User: A tryptophan, the only one in its chain, lies in a loop at the site this nanobody faces. The target is a CYTH domain-containing protein from a Gammaproteobacteria bacterium.

Target: MKFTVMERFVLSSILPAEESFATLKLVRKAKENLSFNDIENQKLNIRQDGEQVIWDMQAAIEVDKNAAEVELGDTVTQLVVEALKKLDSEKKLKDEHFSLFEKFCI

Starting nanobody: QWQLVESGGGLVQAGGSLRLSCTASGFTFSPYPMAWYRQTAGNEREWVAFIIGDVNTFYAKSVKGRFTISRDNAKNTVYLQMNSLKPEDTAVYYCATLTSLSGSRISPDYWGQGTPVTVSS

Predicted starting complex, target first:
Amino acid sequence: MKFTVMERFVLSSILPAEESFATLKLVRKAKENLSFNDIENQKLNIRQDGEQVIWDMQAAIEVDKNAAEVELGDTVTQLVVEALKKLDSEKKLKDEHFSLFEKFCI
Amino acid sequence: QWQLVESGGGLVQAGGSLRLSCTASGFTFSPYPMAWYRQTAGNEREWVAFIIGDVNTFYAKSVKGRFTISRDNAKNTVYLQMNSLKPEDTAVYYCATLTSLSGSRISPDYWGQGTPVTVSS
Repeated sequence: MKFTVMERFVLSSILPAEESFATLKLVRKAKENLSFNDIENQKLNIRQDGEQVIWDMQAAIEVDKNAAEVELGDTVTQLVVEALKKLDSEKKLKDEHFSLFEKFCI
Repeated sequence: QWQLVESGGGLVQAGGSLRLSCTASGFTFSPYPMAWYRQTAGNEREWVAFIIGDVNTFYAKSVKGRFTISRDNAKNTVYLQMNSLKPEDTAVYYCATLTSLSGSRISPDYWGQGTPVTVSS
């Protein structure tokens, strides 16, 4: 599955930090596969605007076009589904979750 | 109630190294992206690095290759390893939580009190 720059940020944030050792090993591998390599980081031109950290939307579109396939596996996929459904049930979904909710829960 | 406390700053010679720590209390660290900023007198805070999760790291151009951000969620602590320090790295260093992610931007919400770093030539 391919993910946008925003989706990679969100997935890295919502995956659990506390689980069994076996599960955390899979989660860690998934987070590594979602991280940006040096070429992607250079293209994004992550920088400040005032105190905010920003990146170029046009650069993000180019990174998205060249994004590698990421295999999450069944265990990590289920954790993503559970995290998104929990946010939905608590009425805490935000715009940044929307595309992932469509990909994983619809 | 949310508190971020930086430590590890000090005086160091150019070319030296320092490791900064930032420990959170009053909240659980793990869902939030964390960042380091720095500030010199009369200037706005400058972003240095941020981390999402425990492995997804980003750096300002001026520090890339010299500084490393990391975190230990079990200890509610984020670190900044600063190597090959230069006089222009002299600043007060702040950690911050980044809780607002929207569009192509992410924003700091909570700040520590800062830890001063002086790099002598």

How should I read the comparisons?

Reply: Every structure and outcome here is computed, and none is measured. Each mutant is built on the running best and compared with it. Numbering is sequential along each chain, with no antibody scheme.

User: What does S to N at position 104 do? This CDR3 serine lies against target W55 and hydrogen-bonds to its backbone through both main chain and side chain.

Reply: The mutant is superior by the score and becomes the running best. Asparagine keeps those contacts and reaches target M57, so it may offer a fuller fit while preserving the side-chain bond.

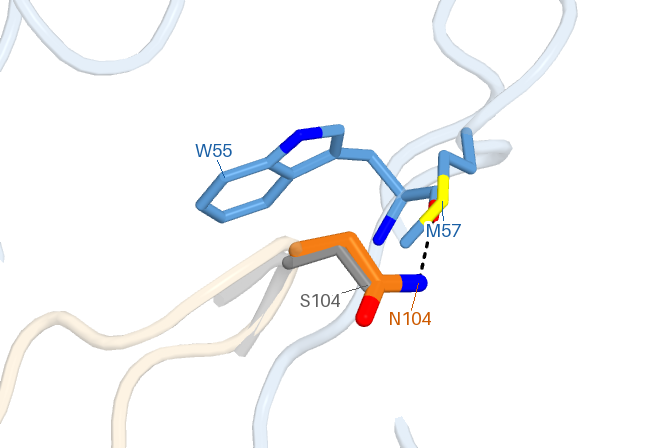
S to N at position 104, with the old side chain gray, the new one orange, and target W55 and M57 blue. Only one of the repeated predictions is pictured each time, with dashes for its possible hydrogen bonds; a bond that most other predictions lack is treated as absent in the text.

User: In CDR2, N56 hydrogen-bonds to target S12 and touches S35. What about N to Q at position 56?

Reply: The score is about level, so the edit is not kept. Glutamine rests on target S35 and F36 and bonds to the F36 backbone instead of S12, probably an even trade.

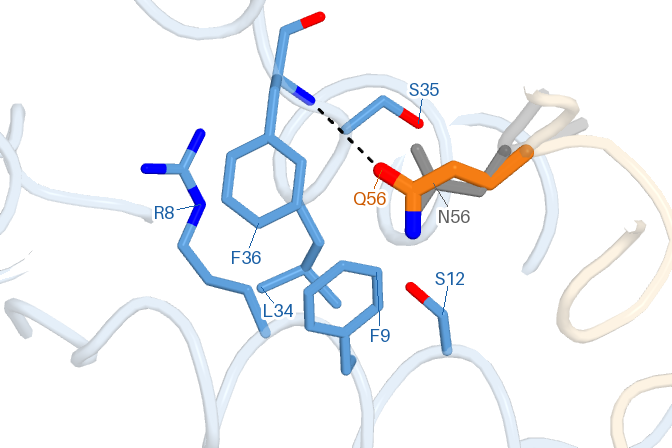
N to Q at position 56, near target S12, S35 and F36.

User: And R to S at position 105? This CDR3 arginine forms a salt bridge with target D49, hydrogen-bonds to Q52, and lies along Q52 and I54.

Reply: It makes little difference, and arginine stays. Serine retains only target I54, while binder I106 regains a contact with target V53. The salt bridge seems dispensable.

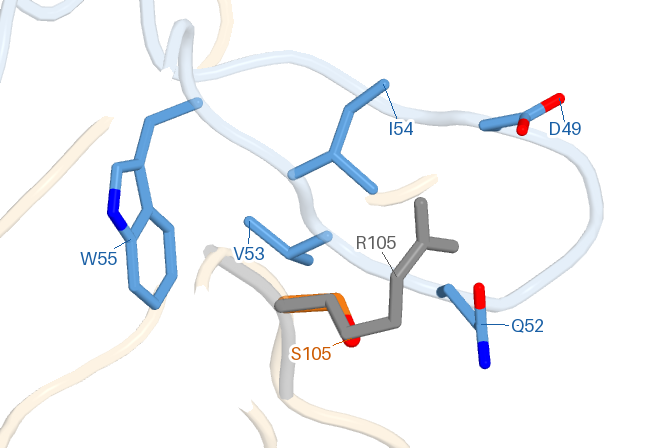
R to S at position 105, with target D49, Q52 and I54.

User: The backbone of T99 in CDR3 hydrogen-bonds to target K94. How does T to I at position 99 fare?

Reply: It roughly ties with the running best and is set aside. Isoleucine only grazes target K94, suggesting that the bond contributes little.

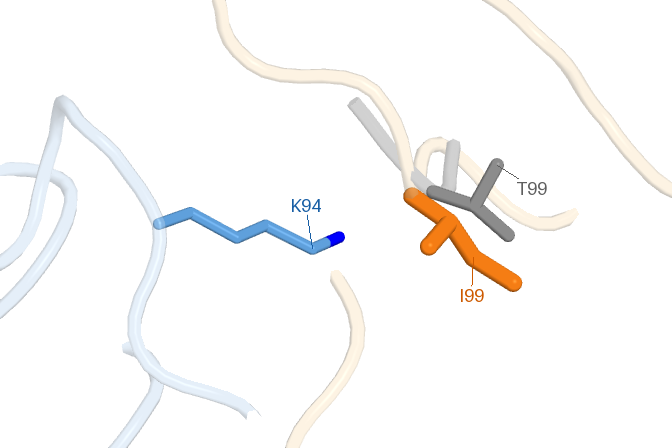
T to I at position 99, beside target K94.

User: What about P to Q at position 108, where the CDR3 proline rests against target E51?

Reply: This mutant is inferior by the score. Its placement on the target is too uncertain to describe new contacts. Proline's rigidity may help shape the loop, but that is conjecture.

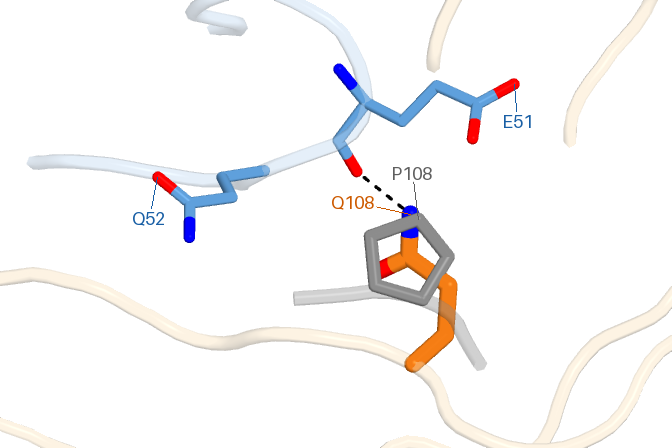
P to Q at position 108, with target E51 and Q52.

User: What happens with N to L at position 56, replacing the asparagine that meets target S12 and S35?

Reply: By the score it is far superior, and the edit carries forward. Leucine gives up the hydrogen bond but nestles among target F9, S12, S35 and F36, while binder F58 loses touch with target N41. The two aromatic rings probably favor a nonpolar neighbor of this size over either amide.

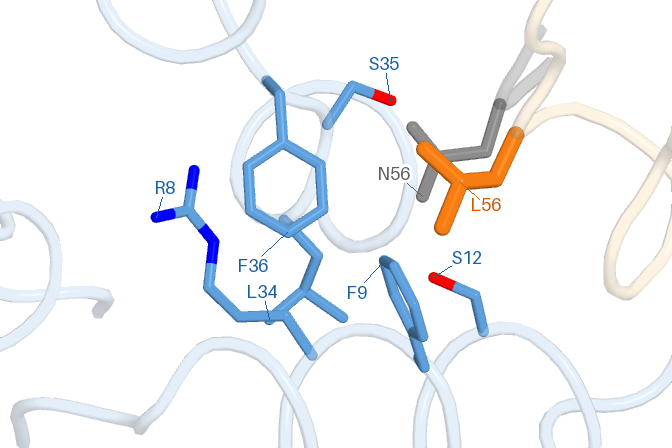
N to L at position 56, among target F9, S12, S35 and F36.

User: I52 in CDR2 sits against target F9 and S13. What does I to L at position 52 do?

Reply: The result is far inferior by the score. Leucine keeps target F9 but loses S13. The two side chains are equally large, so isoleucine's branching near the backbone probably matters.

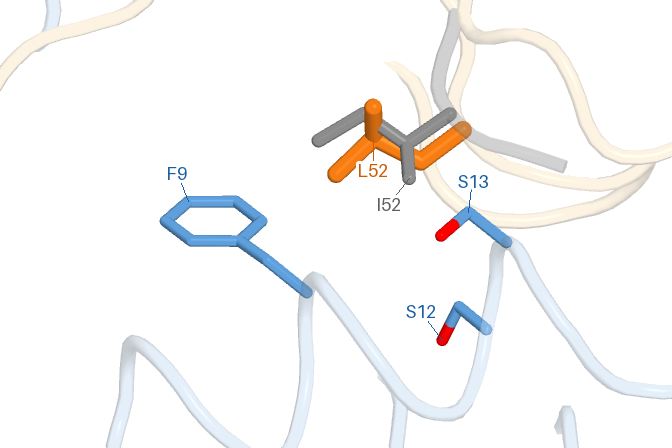
I to L at position 52, facing target F9 and S13.

User: How about R to N at position 105, given arginine's contacts with target D49, Q52 and I54?

Reply: The score hardly moves, and the running best stands. Asparagine touches only target I54, and binder I106 loses contact with target W55. Again a small polar residue seems sufficient.

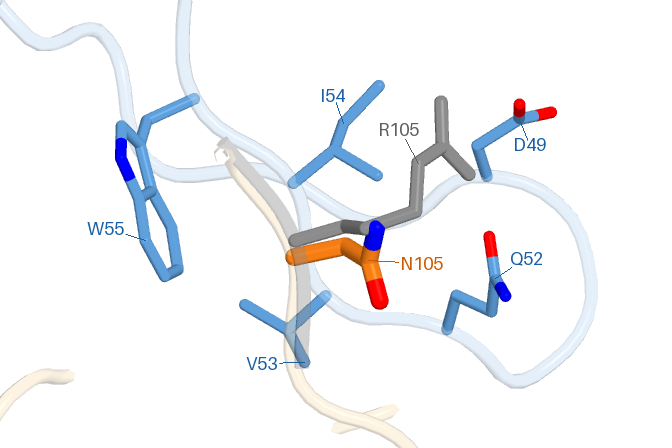
R to N at position 105, alongside target D49, Q52 and I54.

User: In CDR3, I106 pairs backbone to backbone with target V53 and leans on W55. What follows from I to G at position 106?

Reply: Glycine is far inferior by the score. The backbone bond survives, but the contact with target W55 goes, and binder I52 parts from target S13. Lost nonpolar surface and added flexibility are both plausible causes.

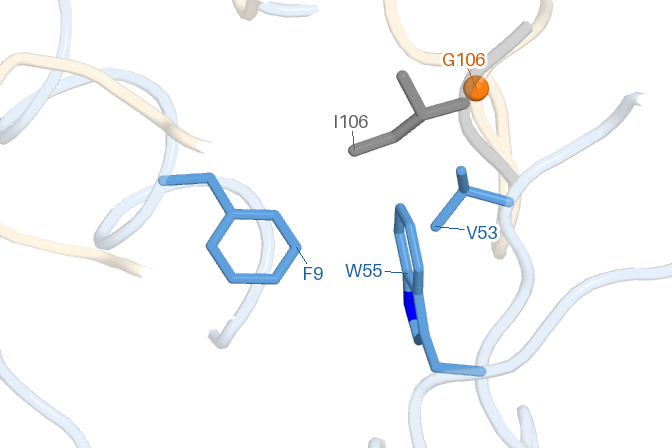
I to G at position 106, with target V53 and W55.

User: And G to R at position 53? This CDR2 glycine just brushes target S12 and S13.

Reply: That mutant is inferior by the score, by a wide margin. Arginine touches target S13 and bonds to the backbones of S13 and L15. Elsewhere, binder K61, S100 and L101 gain contacts, while I106 loses target W55. Arginine also brings its positive charge near target K31, and that repulsion may outweigh the gains.

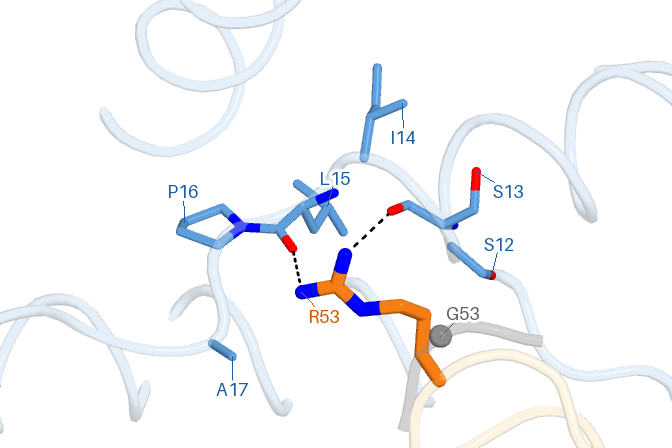
G to R at position 53, near target S12, S13 and L15.

User: What about R to L at position 105, where arginine meets target D49, Q52 and I54?

Reply: Leucine is inferior by the score. It touches target Q52 and I54 without polar bonds. Binder N73 gains target A17, but target E51 loses its salt bridge to binder R45 and its contact with binder W111. Since serine and asparagine are tolerated, these wider shifts or leucine's greasiness seem likelier causes than losing target D49.

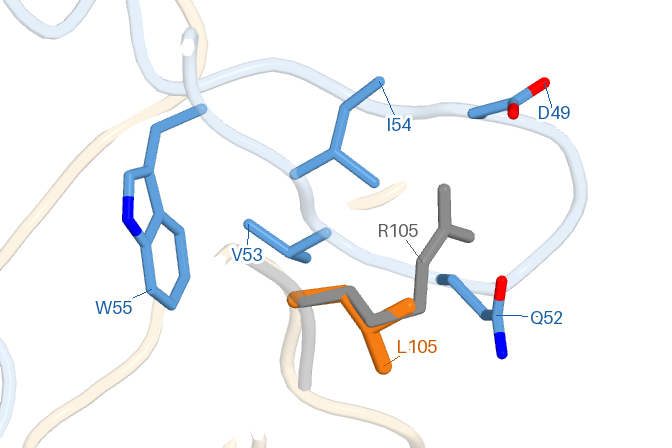
R to L at position 105, beside target D49, Q52 and I54.

User: How does I to L at position 106 compare, given isoleucine's hold on target V53 and W55?

Reply: It is superior by the score and becomes the running best. Leucine keeps both contacts, while binder L101 loses target M6, and binder R105 and S107 each lose a contact with target Q52. The contacts do not explain the gain.

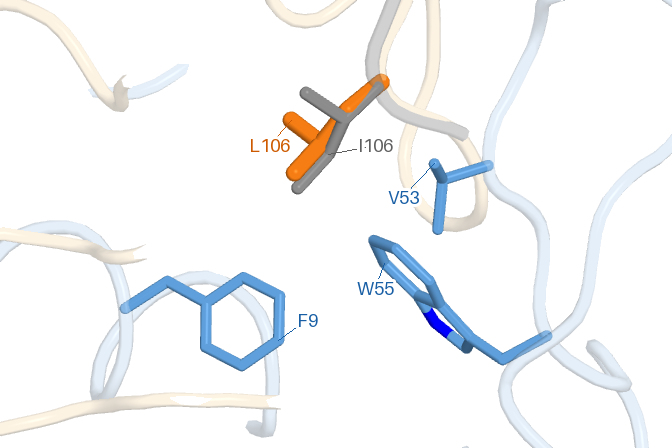
I to L at position 106, near target F9, V53 and W55.

User: What does I to N at position 52 do, where isoleucine touches target F9 and S13?

Reply: By the score, it is far inferior. Asparagine still touches target F9 and adds hydrogen bonds to its backbone and to S13. These apparently cannot replace isoleucine's nonpolar shape.

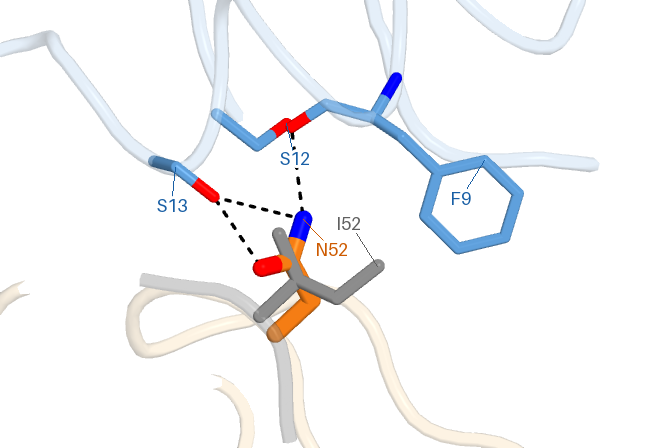
I to N at position 52, with target F9, S12 and S13.

User: Binder L56 now contacts target F9, S12 and F36. What about L to F at position 56?

Reply: Phenylalanine is far inferior by the score. It keeps those neighbors and adds target R8, L34 and S35. Binder I52, R105 and S107 gain contacts, but P31 loses its bond to target S13. The ring may be too bulky, shifting how the nanobody sits.

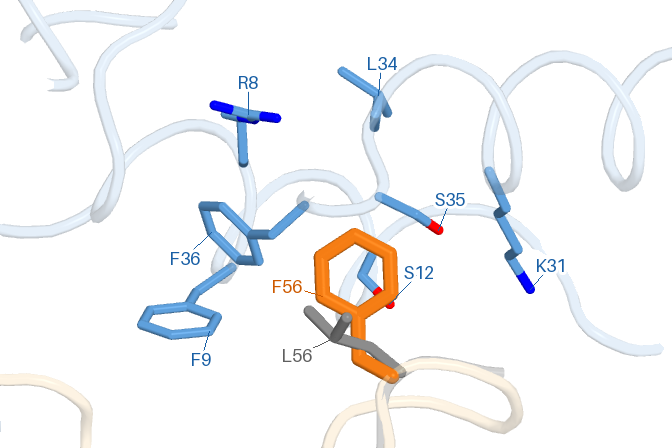
L to F at position 56, among target R8, F9, S12, L34, S35 and F36.

User: And D to A at position 109, a CDR3 residue with no lasting target contact?

Reply: The two are about even, so aspartate remains. Alanine makes no steady contact either, which may explain the tie. Binder R105 settles against target Q52, and binder P31 loses its bond to target S13.

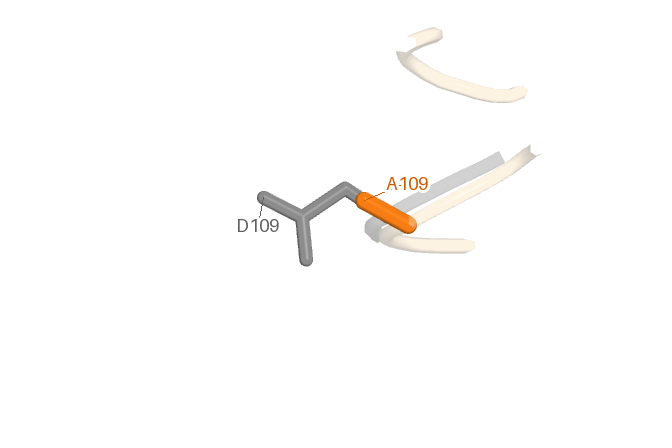
D to A at position 109, with no target residue close enough to draw.

User: In CDR1, P31 bonds through its backbone to target S13. What comes of P to Y at position 31?

Reply: The score is essentially unchanged, and proline stays. Tyrosine exchanges that bond for contacts with target L87 and K92, while binder R105 again settles against target Q52. The changes may cancel.

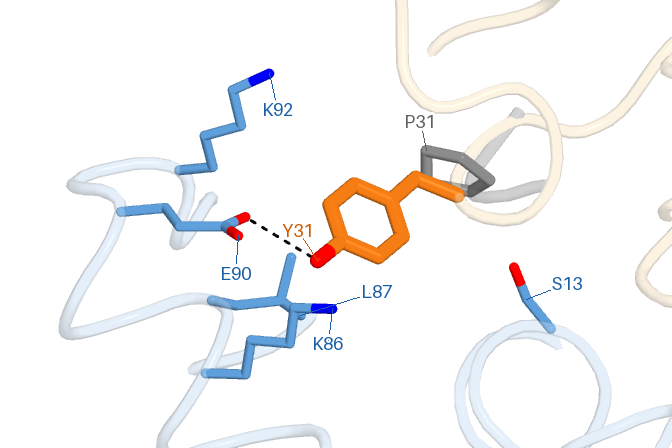
P to Y at position 31, with target S13, L87 and K92.

User: What about N to I at position 104? The asparagine currently touches target W55 and makes both bonds to its backbone.

Reply: This edit is far inferior by the score. Isoleucine keeps the backbone pairing and touches target W55 and M57, but its side chain cannot hydrogen-bond. Binder P31 and Y37 each lose a contact too. The side-chain bond, shared by serine and asparagine, probably matters more than reaching target M57.

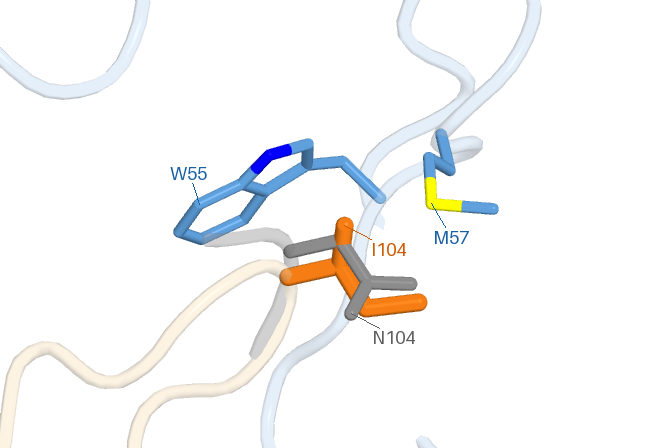
N to I at position 104, beside target W55 and M57.

User: Which design is best overall?

Reply: It combines S to N at position 104, N to L at position 56 and I to L at position 106. It is far superior to the start by the score, and its interface is predicted with confidence.

Final nanobody: QWQLVESGGGLVQAGGSLRLSCTASGFTFSPYPMAWYRQTAGNEREWVAFIIGDVLTFYAKSVKGRFTISRDNAKNTVYLQMNSLKPEDTAVYYCATLTSLSGNRLSPDYWGQGTPVTVSS

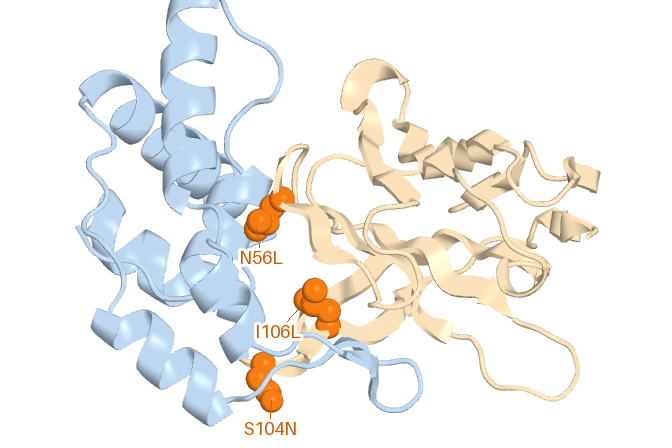
The whole final complex, with the target pale blue, the binder pale orange, and side chains that differ from the start as orange spheres.

User: What does this target want from a binder?

Reply: The predictions favor closely fitted nonpolar side chains around target F9 and F36: isoleucine at binder position 52 and leucine at 56, alongside F58. In CDR3 they favor backbone pairing with target V53 and W55, with a hydrogen-bonding asparagine at 104, leucine at 106 and proline at 108. Position 105 accepts arginine or a small polar residue. Binder Y37, R45, W47, F50 and W111 cover the target stretch from I46 to V53, and binder D54 pairs with target K31, though no edit tests these.

The predictions argue against leucine or asparagine at binder position 52, arginine at 53, phenylalanine at 56, isoleucine at 104, leucine at 105, glycine at 106 and glutamine at 108. Matching shape and polarity appears to matter more than adding contacts.